The starting design is a 93-residue minibinder that lays its second and third helices against a polyhydroxyalkanoic acid system protein from an unclassified Massilia.

Target sequence: MADIQIVQEHKLSPERARAAAQQVADKVAAEFGMECRWDGEDVLRFERSGVEGALTLGEQRAALRIKLGFLMSAFGPAIEAKVADKMKRVFAAA

Starting binder sequence: NPITPNMTREEKVEALREQVAARKKLEKYLFAKKKFYEKLLKKDPGSKALDKILDDIDDEIIKIRFEVVELMFQVLNSDPKAVLKIHADFKKN

Predicted complex (target, then binder):
């Protein structure tokens, strides 16, 4: 089992941070076929068979955790690299 | 194309082998394509067009890998040993 943790700093307002999180969720849902749902205003959860995760919004950072099951863990480094790049583009570029 | 519940254990494993092999060929093609565009980007490092092409190729590779694992989950309960062997073979290279 692989555990991916990514922290991306940001200076977004709460509304823009939630919009950025939704953009990441839309990409992850489209790319990986995941279900995404908000848990309160600050946590976006996502899951599918063999993958689960949460994106937690803080005041100046977004923290992403992804847990990969055995079959998916072989591709963990590639998934981490792609998701880190997306988070950087969406949260830092705004 | 889909592996269905009505298939026998051996039919599910054979369909899995065929579909994973097809996706391995696509994955190899995409890696070769990626290397070609990486060489072009080295010669033009500021190109947004080349960056997007490489980003799209990475997306396609990841999608293929998720499709392979999803196919494996459909057969895993029917023949775990066969699935683990196919998984090991797929991640080689």
């Amino acid at each position: 089992m692989a555990d991916i943790q990514i922290v991306q700093e940001h200076k977004l307002s709460p509304e823009r941070a939630r919009a950025a999180a939704q953009q990441v969720a839309d990409k992850v849902a489209a790319e990986f076929g995941m279900e995404c749902r908000w848990d309160g205003e600050d946590v976006l959860r996502f899951e599918r068979s063999g993958v689960e995760g949460a994106l937690t919004l803080g005041e100046q950072r977004a923290a992403l955790r992804i847990k990969l099951g055995f079959l998916m863990s072989a591709f963990g480094p590639a998934i981490e690299a792609k998701v880190a790049d997306k988070m950087k583009r969406v949260f830092a570029a705004a | 194309n889909p592996i269905t519940p009505n298939m026998t254990r051996e039919e599910k494993v054979e369909a899995l082998r065929e579909q994973v092999a097809a996706r391995k060929k696509l994955e190899k093609y995409l890696f070769a394509k990626k290397k070609f565009y990486e060489k072009l980007l080295k010669k033009d490092p500021g190109s947004k067009a080349l960056d997007k092409i490489l980003d799209d190729i990475d997306d396609e590779i990841i999608k293929i890998r998720f499709e392979v694992v999803e196919l494996m989950f459909q057969v895993l309960n029917s023949d775990p040993k066969a699935v683990l062997k196919i998984h090991a073979d797929f991640k080689k290279n």

All structures and binding outcomes here are predictions, with no experimental measurements behind them.

On binder helix 2, Ile62, Phe66, Val69 and Phe73 cover a largely hydrophobic surface that includes target Phe32, Val51, Leu71 and Met72. At its edges, binder Asp55 and Asp59 pair with target Lys82, and binder Glu70 with target Arg48. Helix 3 sets Leu84, His87 and Phe90 against target Phe70, Leu71 and Phe75, respectively.

The first swap, K91L, is predicted to be beneficial. On binder helix 3, Lys91 only grazes target Ala74, whereas leucine rests against both Ala74 and Phe75. This nonpolar patch probably suits a hydrocarbon better than a charged side chain. The variant becomes the working design.

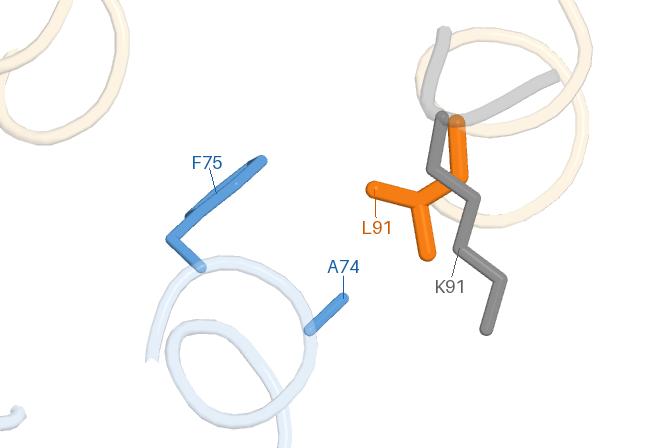
K91L beside target Ala74 and Phe75, with the old side chain gray, the new one orange and target residues blue. Only one of the repeated predictions is pictured each time, with dashes for its possible hydrogen bonds; the description keeps to bonds found in a majority of the models.

With F66G+M72F, predicted affinity decreases sharply. Binder Phe66 normally reaches target Phe32, Met34, Arg48, Val51 and Met72, while the binder's own Met72 just brushes target Leu71. No reliable binding arrangement emerges. Replacing a central ring with helix-weakening glycine is the likelier cause, though the swaps are not separated.

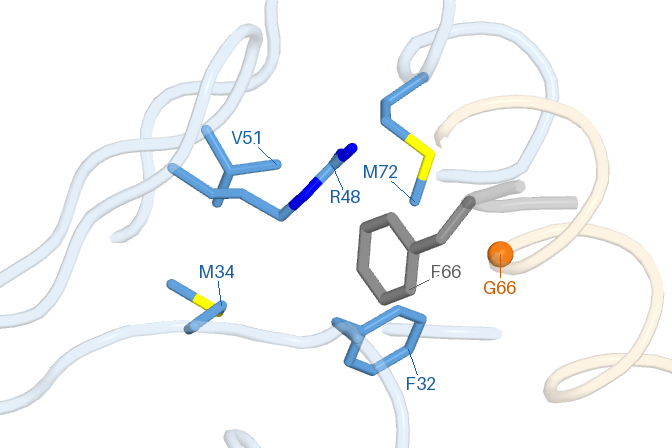
F66G with target Phe32, Met34, Arg48, Val51 and Met72.

F66H+L84R is predicted to destabilize the complex severely. Binder His66 keeps target Phe32 and Met72 and hydrogen-bonds to the Ser49 backbone, but gives up Met34, Arg48 and Val51. Binder Arg84 scarcely reaches target Phe70, which leucine covered. Both swaps trade packing for polarity, and either could be responsible.

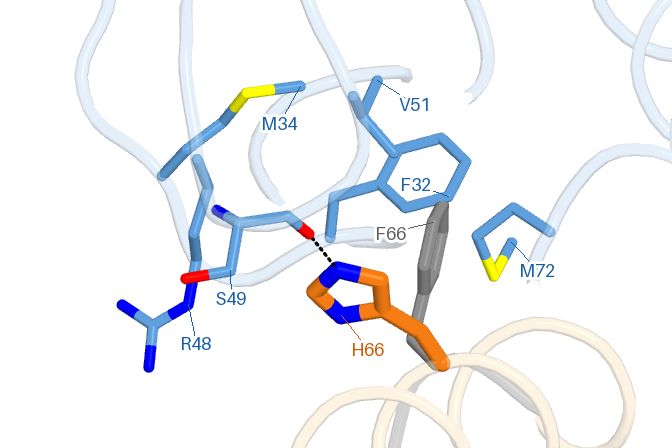
F66H among target Phe32, Met34, Arg48, Ser49, Val51 and Met72.

The modelled interaction gets stronger with I62L+E70D. Binder Leu62 still lies against target Phe32 and Lys82, and the shorter acid keeps the salt bridge to target Arg48, while binder Phe66 loses target Val51. These contacts do not explain the gain, although leucine generally suits helices better than isoleucine. Both swaps are kept.

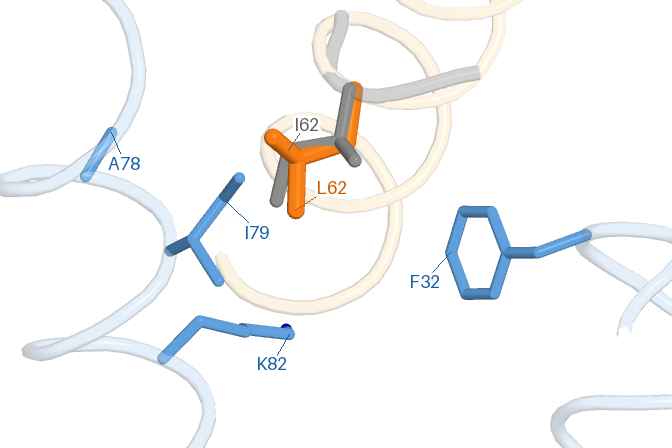
I62L with target Phe32, Ala78, Ile79 and Lys82.

R65D+L91Y is predicted to be strongly deleterious. Both new side chains keep their predecessors' partners, target Phe75 for Asp65 and target Ala74 and Phe75 for Tyr91. However, binder Phe90 loses target Phe75, and binder Lys63 loses target Phe32. An acid beside the Phe75 ring or crowding by tyrosine may disturb the fit.

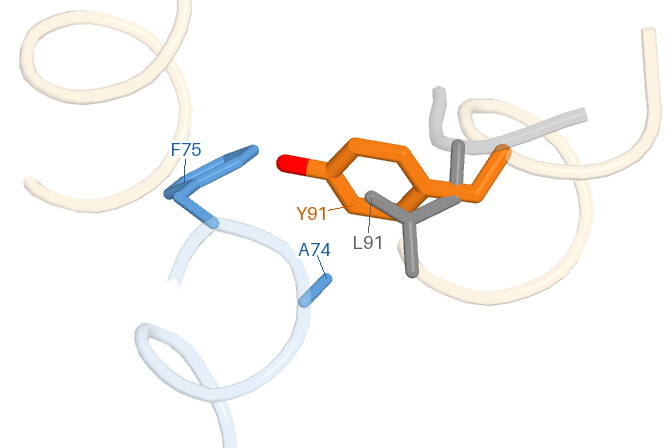
L91Y next to target Ala74 and Phe75.

For D59S+F66Y, predicted affinity decreases. Binder Ser59 escapes the like charge of target Glu31 but reduces the salt bridge with target Lys82 to a hydrogen bond. Binder Tyr66 retains target Phe32, Arg48 and Met72. The cost could lie in the lost charge pair or in a hydroxyl entering nonpolar surroundings.

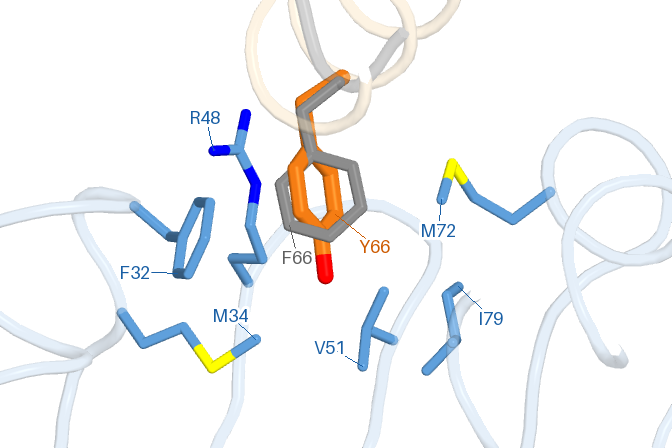
F66Y among target Phe32, Met34, Arg48, Val51, Met72 and Ile79.

R65Y+F73L is predicted to stabilize the complex. Binder Tyr65 takes over arginine's contact with target Phe75, and binder Leu73 keeps target Ser49 and Leu71 while releasing Gly50. Binder Leu62, Phe66 and Val69 gain target Ala78, Val51 and Phe75, respectively, suggesting that helix 2 seats more closely. Both swaps join the working design, their separate contributions unknown.

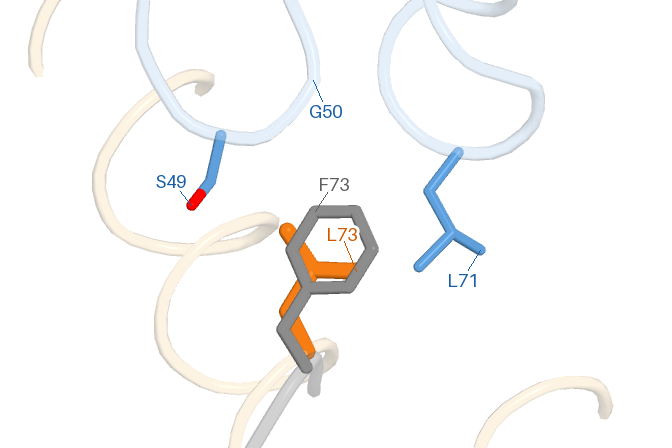
F73L beside target Ser49, Gly50 and Leu71.

D55F+L62Q makes the modelled interaction much weaker. The binder shifts: its Phe55 meets target Arg89 and Val90, with no salt bridge to Lys82. Its Gln62 abandons leucine's site among target Phe32, Ala78 and Ile79 for Lys86 and the Lys82 backbone. Losing a charge pair and a hydrophobic anchor together plausibly unseats the helix.

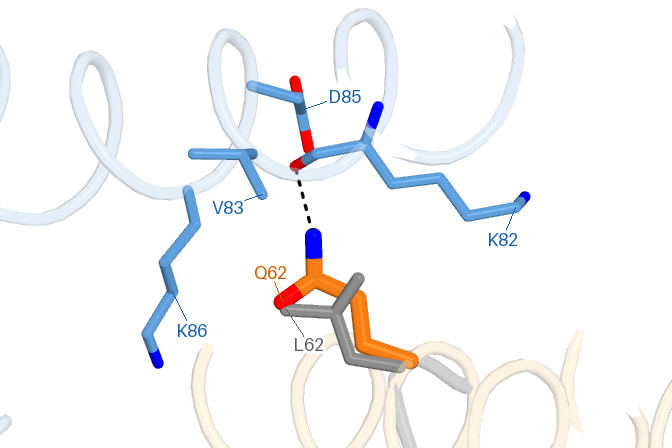
L62Q with target Lys82, Val83, Asp85 and Lys86, the old binder overlaid on the new pose.

Y65S alone is predicted to be deleterious. Serine still touches target Phe75, but binder Leu62 and Phe66 lose target Ala78 and Val51. The tyrosine ring therefore seems to support packing beyond its immediate partner.

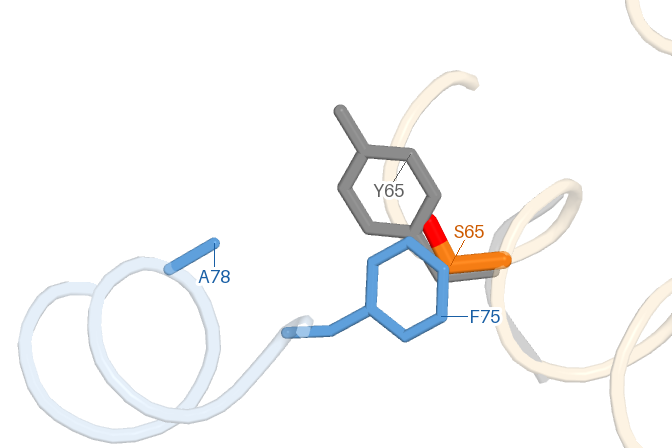
Y65S near target Phe75 and Ala78.

Predicted affinity falls steeply with F90D. Binder Phe90 leans on target Phe75, whereas aspartate finds no lasting partner. Binder Leu84 also leaves target Phe70, and binder His87 loses its hydrogen bond to the target Leu71 backbone, so the ring probably helps hold helix 3 in place.

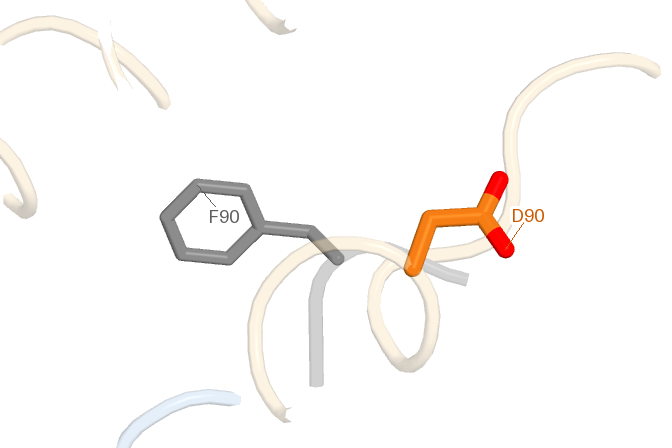
F90D, with the old binder overlaid on the new pose and no target residue close enough to draw.

P2K+A88P is predicted to destabilize the complex greatly. Neither binder position has a steady target partner before or after. Yet binder Leu84 again loses its packing and His87 its hydrogen bond. Proline may distort helix 3 at position 88, though an effect of the loop swap cannot be excluded.

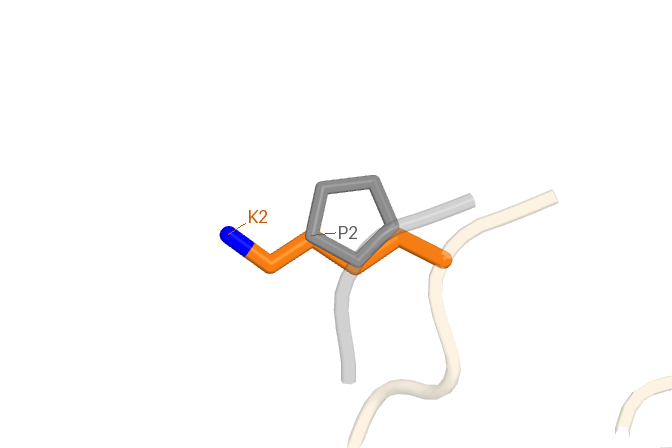
P2K, with no target residue close enough to draw.

The modelled interaction gets weaker with D70Y+M72D. Binder Tyr70 merely skims target Arg48, where aspartate formed a salt bridge. Binder Asp72, like the methionine before it, hardly reaches target Leu71. The lost charge pair is a plausible cause, but this variant does not isolate it.

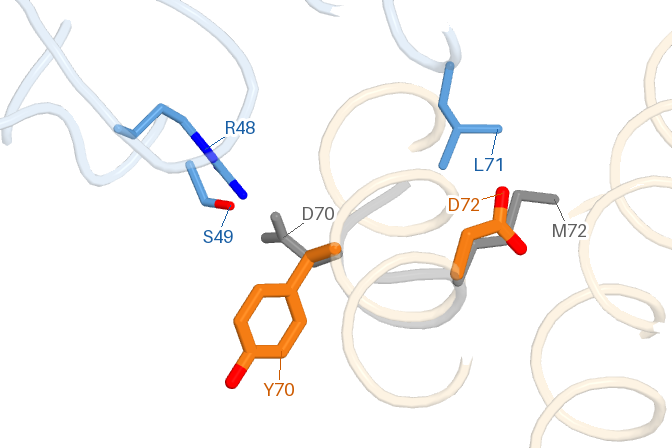
D70Y+M72D with target Arg48, Ser49 and Leu71.

Y65V+V69I lowers predicted affinity. Binder Val65 still meets target Phe75, while binder Ile69 keeps target Leu71 and Met72 but loses Phe75. Both replacements are hydrophobic, so shape appears to matter around this ring as well.

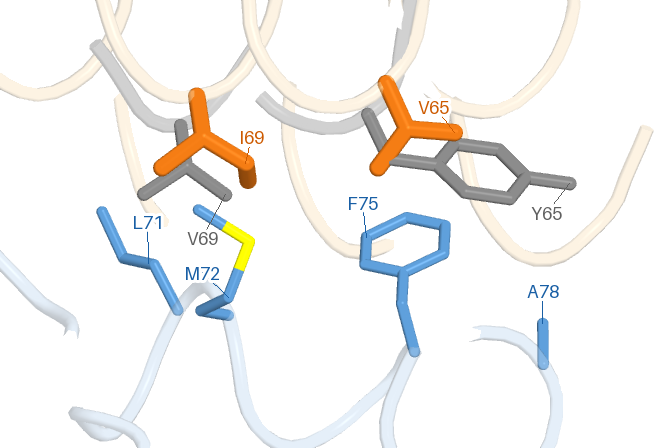
Y65V+V69I with target Leu71, Met72, Phe75 and Ala78.

H87Y is predicted to be neutral. Tyrosine preserves histidine's packing against target Leu71 and the hydrogen bond to its backbone. It adds target Ala74, while binder Leu84 loses target Phe70, perhaps an even trade. The working design keeps His87.

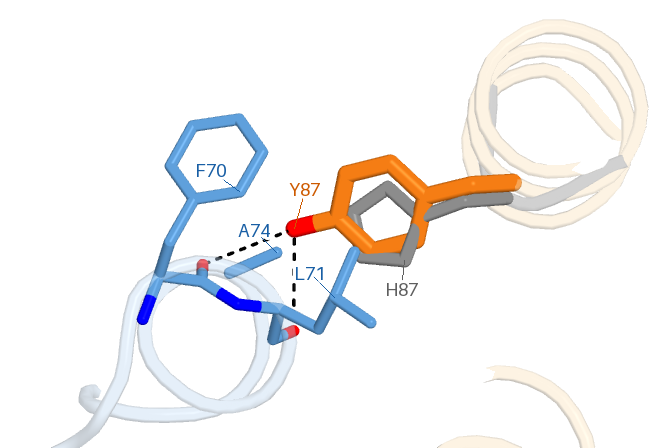
H87Y beside target Phe70, Leu71 and Ala74.

L62Y+K63I is predicted to be highly deleterious. The binder docks differently, with its Tyr62 hydrogen-bonding to target Asp85 and lying against Lys86 and Arg89, away from leucine's hydrophobic site. Binder Ile63 keeps target Phe32 and adds Glu31. Tyrosine may be too bulky for the old site, although either swap could drive the shift.

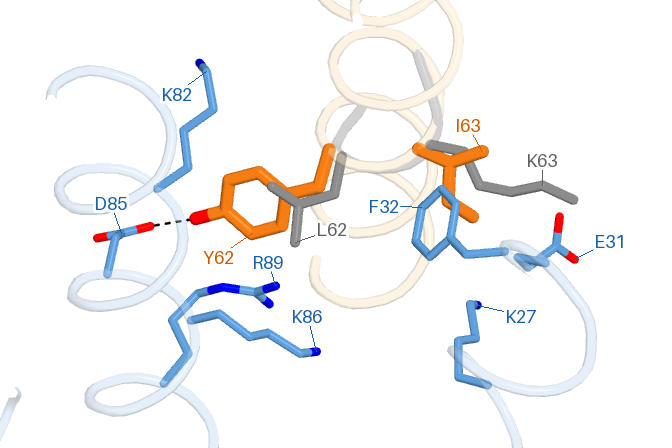
L62Y+K63I with target Lys27, Glu31, Phe32, Lys82, Asp85, Lys86 and Arg89, the old binder overlaid on the new pose.

With L62K+V69Q, the modelled interaction gets far weaker, and the binder cannot be placed with confidence. Its Leu62 normally nestles among target Phe32, Ala78, Ile79 and Lys82, and its Val69 against target Leu71, Met72 and Phe75. Burying a charge and an amide on these mostly nonpolar surfaces is probably costly.

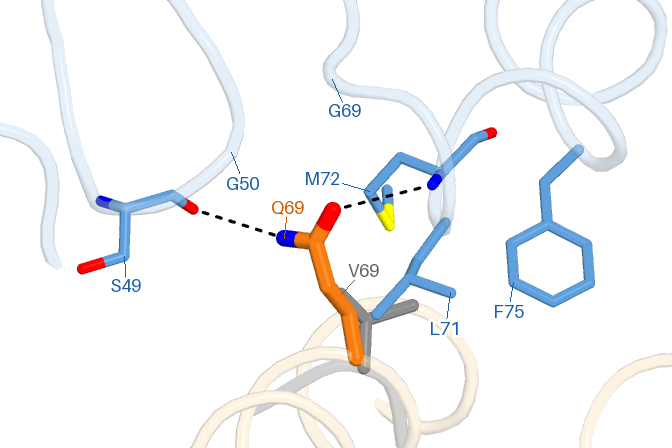
V69Q with target Ser49, Gly50, Gly69, Leu71, Met72 and Phe75.

D70Y by itself causes a large decrease in predicted affinity. The salt bridge to target Arg48 disappears, and tyrosine makes only glancing contact with target Glu31 and Phe32, which supports a role for the acid. The contacts do not explain why the same swap costs less alongside M72D.

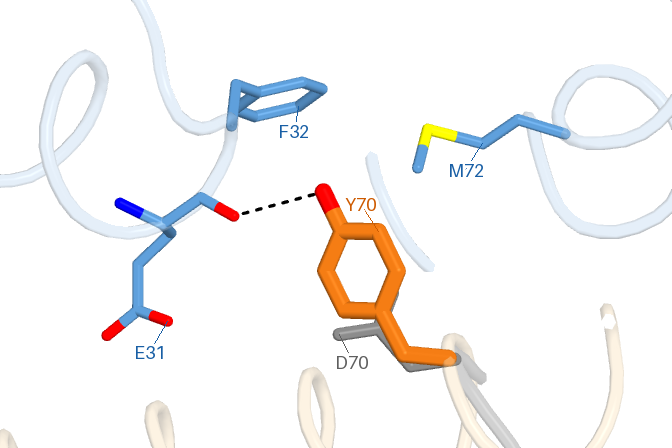
D70Y with target Glu31, Phe32 and Met72, the old binder overlaid on the new pose.

The best design overall carries I62L+R65Y+E70D+F73L+K91L. It is predicted to bind far better than the starting design, and its interface is modelled with confidence.

Final binder sequence: NPITPNMTREEKVEALREQVAARKKLEKYLFAKKKFYEKLLKKDPGSKALDKILDDIDDEILKIYFEVVDLMLQVLNSDPKAVLKIHADFLKN

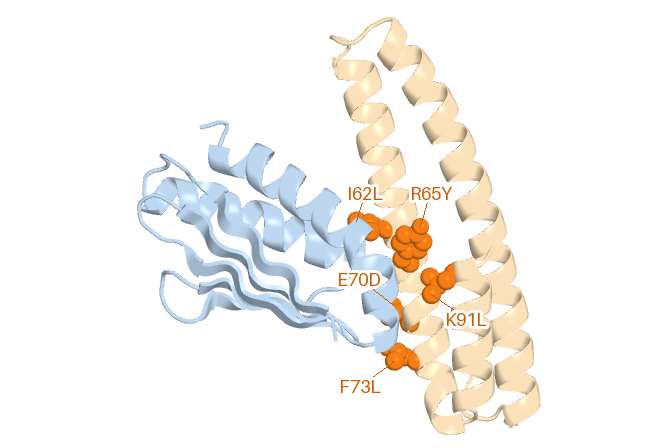
The final complex, with the target pale blue, the binder pale orange and side chains that differ from the start as orange spheres.

The predictions favor a hydrophobic stripe along binder helix 2: leucine at 62 between target Phe32, Ala78 and Ile79, phenylalanine at 66 against target Phe32, Met34, Val51 and Met72, and valine at 69 and leucine at 73 over target Leu71. They also favor surrounding target Phe75 with aromatic rings at binder positions 65 and 90 and leucine at 91. At binder position 87, either histidine or tyrosine can hydrogen-bond to the target Leu71 backbone. Along the rim, an acid at binder position 70 suits target Arg48. Acids at binder 55 and 59 facing target Lys82, and leucine at 84 facing target Phe70, also look worth keeping, though that evidence comes from paired swaps.

The models argue against polar or charged residues in the hydrophobic stripe, a bulky ring at binder position 62, removing the rings at 65, 66 or 90, and proline within helix 3, even where it makes no steady contact with the target.